Side-chain changes in a minibinder against a Pseudomonas STAS-like protein

The target is a STAS-like domain-containing protein from Pseudomonas.

Target sequence: MKPEKVFNVAEYTDTPIGRNSLDGPKNGADYRDNVVVPALVDYQTIKLDFSETIGTTPSFLEEIFGGIIRERILSPAELKRRVIVISKYESVKRNINKYIDEAAAKLN

Starting binder sequence: SGRVFTPAELEQVKARAIELLREVKRAHDAGDFKRAIAVIKEAIPLLADALDNDDPLIADMYQYGMNMLGELQQKYREQEARRRRN

All structures and effects on binding are computed predictions, presumably reasonable but not measured.

1. Problem: With the starting binder as the baseline, what follows from changing isoleucine 18 to leucine, leucine 57 to alanine and tyrosine 64 to asparagine? Solution: The candidate scores below the baseline and has no reliable pose. In the baseline, Ile18 (helix 1) and Leu57 (helix 3) pack on target Ile17, while binder Tyr64 hydrogen-bonds to the backbone of target Ile54. Smaller residues at 57 and 64 may leave this surface poorly covered.

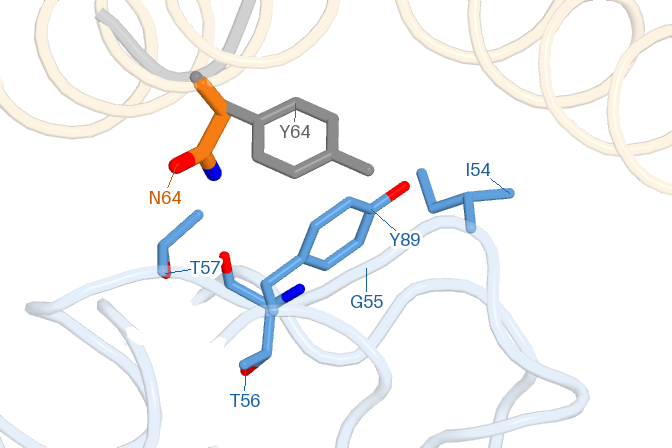
Tyrosine 64 (gray) to asparagine (orange), overlaid on the baseline pose, with target Ile54, Gly55 and Thr56 (blue). The close-ups each come from a single predicted structure, whose polar contacts are dashed; the description keeps to bonds found in a majority of the models.

2. Problem: How does the binder fare with histidine 28 to phenylalanine, aspartate 60 to arginine and glutamate 71 to aspartate? Solution: It scores below the baseline, and its placement is uncertain. Baseline His28 and Glu71 touch target Lys88 and Tyr89, respectively. Binder Asp60 hydrogen-bonds to the backbone and side chain of target Ser59, a role that long, positive arginine probably cannot fill.

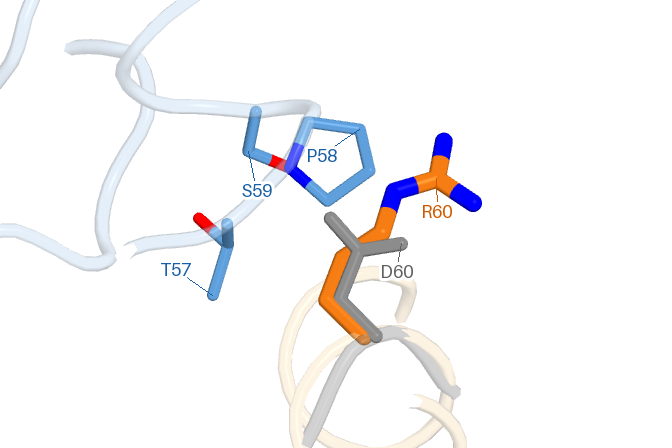
Aspartate 60 to arginine, overlaid on the baseline pose beside target Thr57, Pro58 and Ser59.

3. Problem: What comes of changing leucine 21 to arginine, arginine 22 to glycine and aspartate 60 to glycine? Solution: This candidate scores below the baseline, without a dependable pose. It removes side chains that pack on target Ile54, form a salt bridge with target Asp14 and hydrogen-bond to target Ser59. Flexible glycines may also destabilize both binder helices involved.

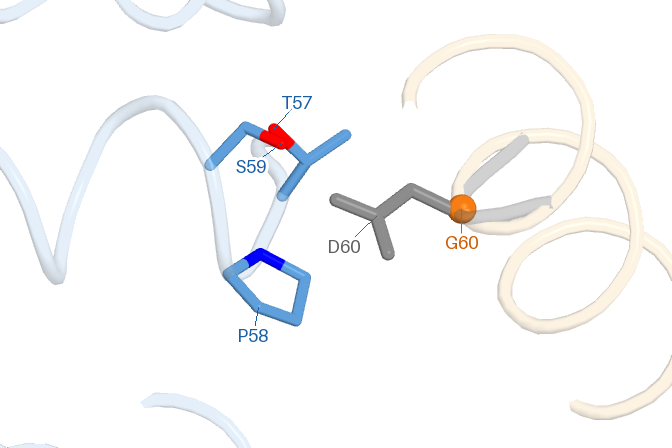
Aspartate 60 to glycine, overlaid on the baseline pose near target Thr57, Pro58 and Ser59.

4. Problem: Helix 3 takes aspartate 60 to phenylalanine, tyrosine 64 to histidine and glutamate 71 to leucine. What happens? Solution: The result scores below the baseline and cannot be placed confidently. Phenylalanine cannot reproduce aspartate's hydrogen bonds to target Ser59, and histidine may fall short of the target Ile54 backbone.

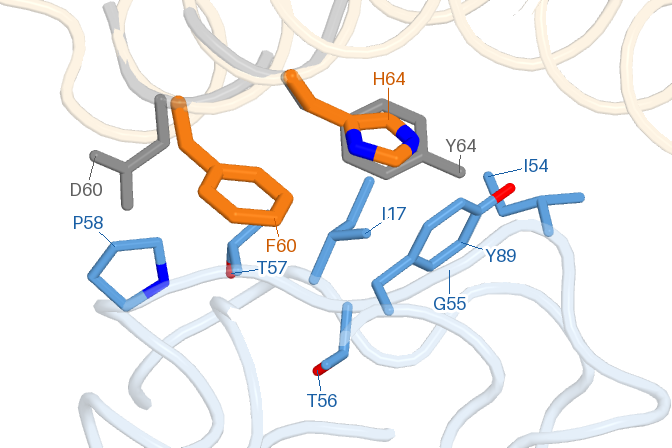
Aspartate 60 to phenylalanine and tyrosine 64 to histidine, overlaid on the baseline pose by target Ile54, Thr57 and Pro58.

5. Problem: What about leucine 21 to phenylalanine, leucine 57 to phenylalanine and aspartate 60 to asparagine? Solution: The candidate scores below the baseline, with no trustworthy pose. The rings may crowd target Ile54 and Ile17, where the leucines sit. Asparagine keeps aspartate's size but drops its charge, which may matter beside target Ser59.

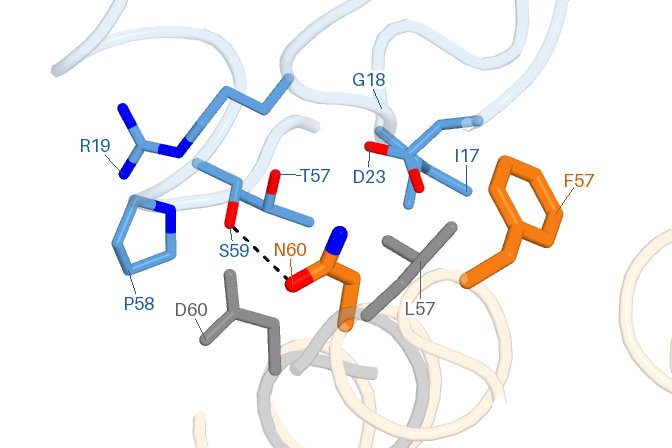
Aspartate 60 to asparagine and leucine 57 to phenylalanine, with target Ile17, Asp23 and Ser59.

6. Problem: How do aspartate 29 to threonine, leucine 57 to asparagine and methionine 68 to glutamine perform? Solution: Together they score below the baseline, leaving the pose unresolved. Threonine cannot keep the salt bridge to target Lys88, and polar amides are probably poorer partners for target Ile17 and Tyr89 than leucine and methionine.

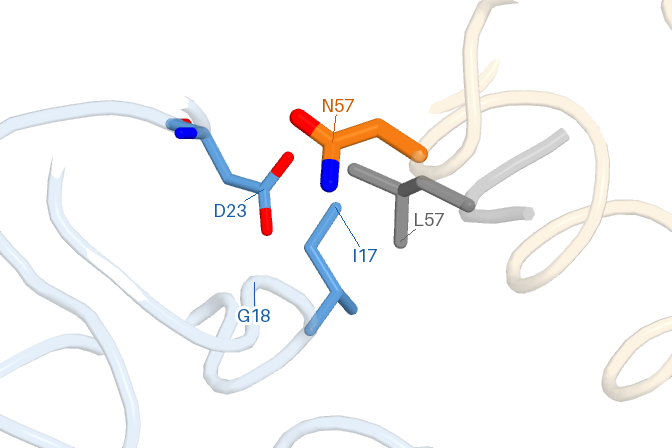
Leucine 57 to asparagine, with target Ile17, Gly18 and Asp23.

7. Problem: What is the effect of aspartate 60 to valine, methionine 61 to isoleucine and glutamate 71 to phenylalanine? Solution: The candidate scores below the baseline, and its new contacts are uncertain. Valine's side chain offers target Ser59 no hydrogen bond, and branched isoleucine may fit target Ile17 less readily than flexible methionine.

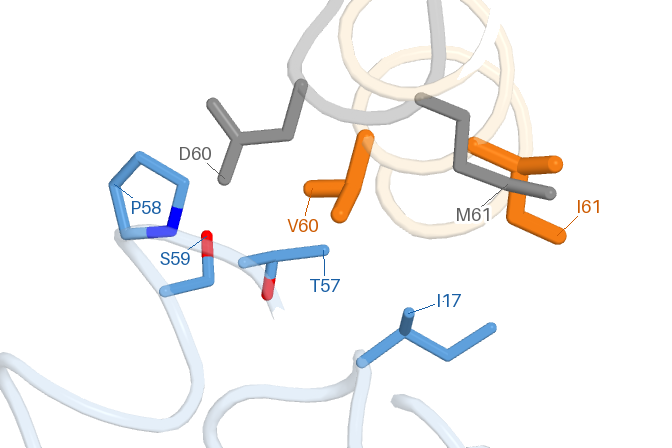
Aspartate 60 to valine and methionine 61 to isoleucine, with target Ile17, Thr57 and Ser59.

8. Problem: What follows from leucine 21 to alanine, tyrosine 64 to methionine and lysine 75 to leucine? Solution: This candidate scores far above the baseline and replaces it, carrying all three changes forward. Met64 trades tyrosine's hydrogen bond for packing along target Gly55, Thr56 and Thr57. Binder Ala21 still touches target Ile54, and position 75 has no consistent contact before or after. Binder Asp60 and Gln63 gain packing on target Ser59 and Pro58, respectively. Flexible methionine may let helix 3 settle against the loop, though its contribution is not isolated.

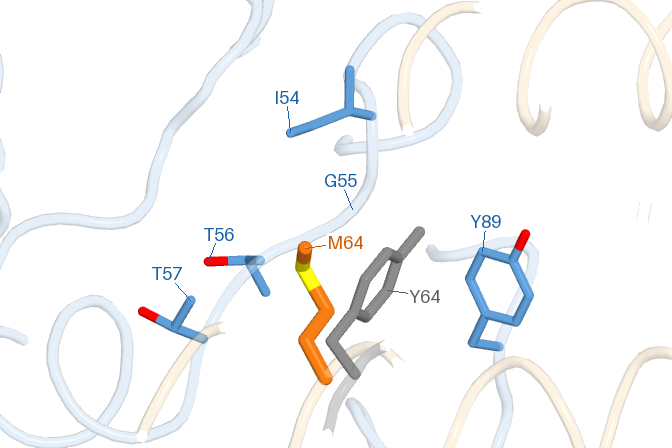
Tyrosine 64 to methionine, with target Ile54, Gly55, Thr56 and Thr57.

9. Problem: How does this baseline respond to leucine 57 to glutamine, methionine 61 to phenylalanine and methionine 64 to tyrosine? Solution: The candidate scores far below it. Gln57 only grazes target Ile17, and binder Ile18 loses its packing there, although Phe61 touches target Ile17 and Thr57. Binder Tyr64 exchanges target Thr57 for Val92. Both thinner packing on Ile17 and the rigid ring at 64 could contribute.

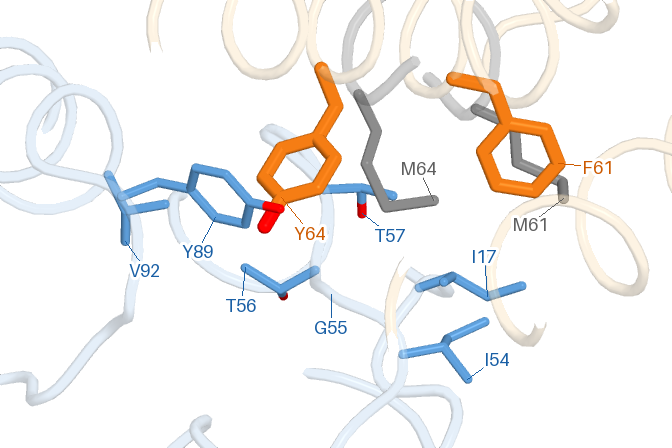
Methionine 64 to tyrosine and methionine 61 to phenylalanine, with target Ile17, Thr57 and Val92.

10. Problem: What results from leucine 57 to methionine, alanine 59 to glutamate and methionine 64 to tyrosine? Solution: The combination scores far below the baseline. Met57 keeps target Ile17 and adds Asp23, while binder Glu59 has no lasting contact. Tyr64 again meets target Val92 instead of Thr57, and binder Gln63 leaves target Pro58. Shared by two large drops, tyrosine 64 is the likeliest cause, though other changes accompany it.

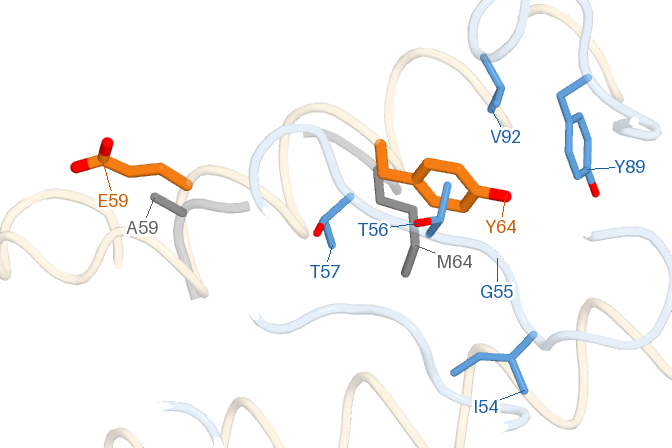
Methionine 64 to tyrosine and alanine 59 to glutamate, with target Gly55, Thr56, Thr57 and Val92.

11. Problem: How do isoleucine 18 to leucine, arginine 22 to lysine and aspartate 60 to glutamate fare? Solution: They score below the baseline. Leu18 keeps target Ile17 and Glu60 keeps the hydrogen bonds to target Ser59, but the pose moves. Binder Lys22 touches target Thr15 instead of pairing with Asp14. Binder Lys25 loses its salt bridge to target Glu52, while binder Lys14 gains one with target Asp23. Glutamate's extra carbon may preserve local bonds by displacing the binder.

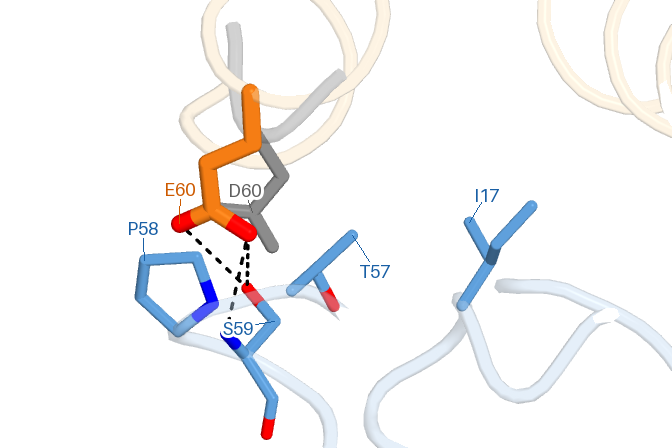
Aspartate 60 to glutamate, with target Ile17, Thr57, Pro58 and Ser59.

12. Problem: What about alanine 21 to serine, arginine 22 to lysine and glutamate 71 to aspartate? Solution: The candidate scores above the baseline and takes its place with all three changes. Ser21 stays on target Ile54, while binder Lys22 gives up the salt bridge to target Asp14. Asp71 loses target Glu90 but retains packing on Tyr89 and hydrogen bonds to Ser91. Binder Asp60 adds hydrogen bonds to target Thr57 and the Gly18 backbone, and binder Leu72 reaches target Tyr89. The shorter acid may seat helix 3 more closely, though no single change can be credited.

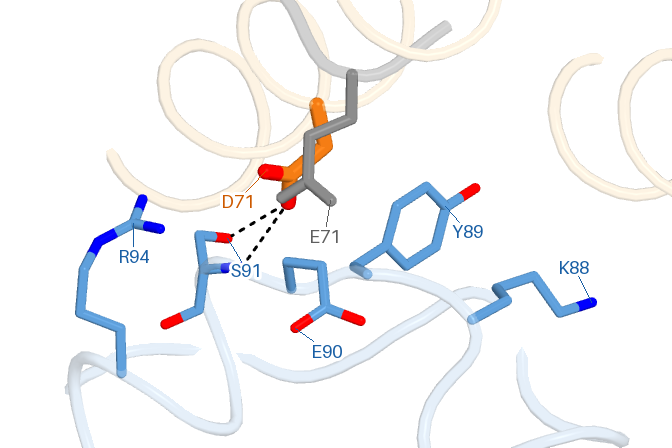
Glutamate 71 to aspartate, with target Tyr89, Glu90 and Ser91.

13. Problem: What happens with proline 56 to valine, aspartate 60 to proline and methionine 64 to arginine? Solution: The result scores far below the baseline and lacks a reliable pose. Baseline Pro56 only brushes target Asp23, so the other changes seem likelier causes. Proline at 60 removes aspartate's hydrogen bonds and may distort helix 3, while arginine brings charge where methionine lies against target Thr56 and Thr57.

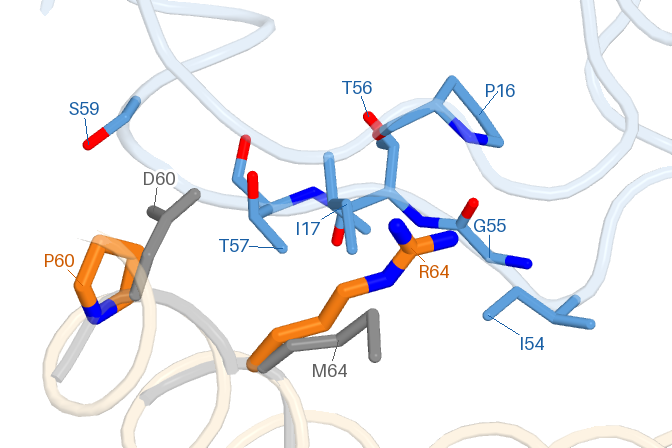
Aspartate 60 to proline and methionine 64 to arginine, overlaid on the baseline pose by target Thr56, Thr57 and Ser59.

14. Problem: Where do lysine 22 to arginine, asparagine 67 to methionine and leucine 75 to methionine leave the binder? Solution: It scores about level with the baseline, which stays. Arg22 regains the salt bridge to target Asp14, Met67 packs on target Pro58 and Ser91, and Met75 reaches target Tyr89. Binder Asp29 loses its salt bridge to target Lys88, perhaps offsetting these additions.

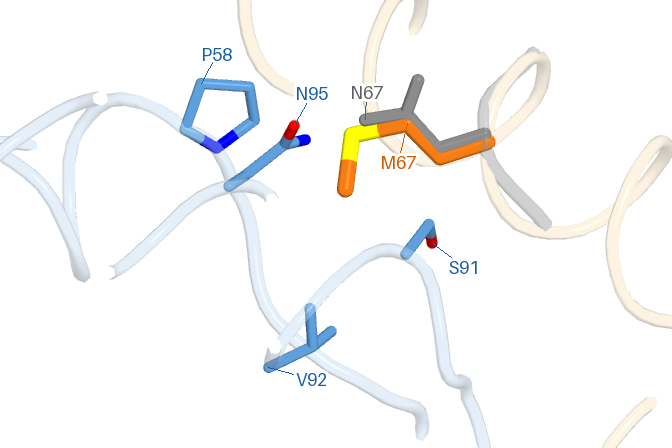
Asparagine 67 to methionine, with target Pro58, Ser91 and Asn95.

15. Problem: What comes of isoleucine 18 to tyrosine, aspartate 29 to tryptophan and aspartate 71 to tyrosine? Solution: This candidate scores far below the baseline, with no convincing placement. It sacrifices the acids that pair with target Lys88 and hydrogen-bond to target Ser91, and three bulky rings may also obstruct the fit.

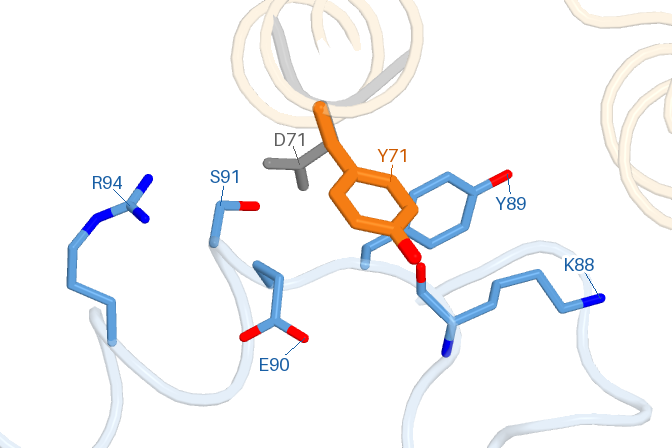
Aspartate 71 to tyrosine, overlaid on the baseline pose near target Tyr89, Glu90 and Ser91.

16. Problem: How do serine 21 to leucine, histidine 28 to tyrosine and leucine 75 to lysine perform? Solution: They score roughly even with the baseline and are not kept. Leu21 maintains contact with target Ile54. Binder Tyr28 adds a hydrogen bond to the backbone of target Lys88, which binder Lys75 grazes, and binder Asp71 gains a salt bridge to target Arg94. The contacts do not explain why these additions bring no gain.

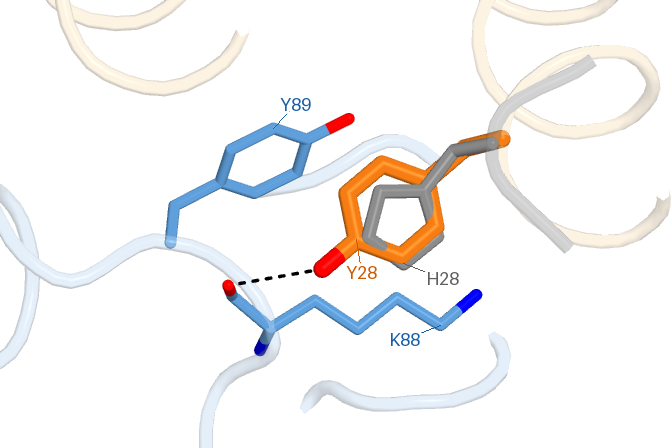
Histidine 28 to tyrosine, with target Lys88 and Tyr89.

The best design overall is candidate 12, which scores far above the start and carries Ser21, Lys22, Met64, Asp71 and Leu75.

Final binder sequence: SGRVFTPAELEQVKARAIELSKEVKRAHDAGDFKRAIAVIKEAIPLLADALDNDDPLIADMYQMGMNMLGDLQQLYREQEARRRRN

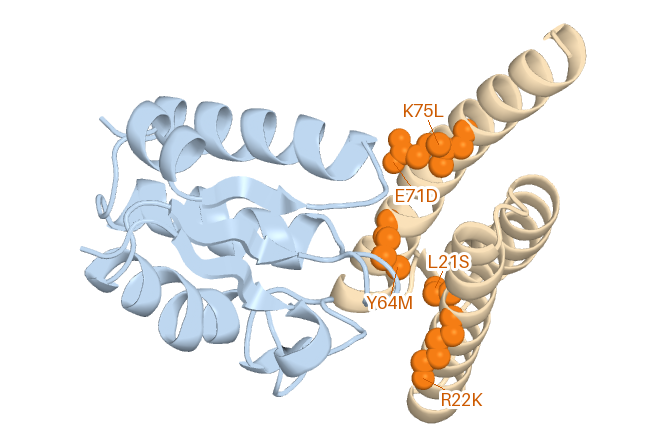
The final complex, with the target pale blue, the binder pale orange and side chains that differ from the start as orange spheres.

The predictions favor an interface carried by binder helix 3, with two short acids flanking flexible, nonpolar packing. Asp60 hydrogen-bonds to target Gly18, Thr57 and Ser59, and Asp71 to target Ser91. Between them, binder Met64 lies along target Thr56 and Thr57. Binder Leu57 and Met61 cover target Ile17, while binder Met68 and Leu72 cover target Tyr89. On helix 1, Lys25 and Asp29 complement the charges of target Glu52 and Lys88, whereas binder positions 21, 22 and 28 tolerate some variety.

Because the changes come in groups, advice on single positions is an inference. The predictions argue against replacing Asp60, even with glutamate or asparagine, and against small or polar residues at 57, rings or arginine at 64, and bulky aromatics at 71. They appear to favor a close fit of helix 3 over simply adding contacts.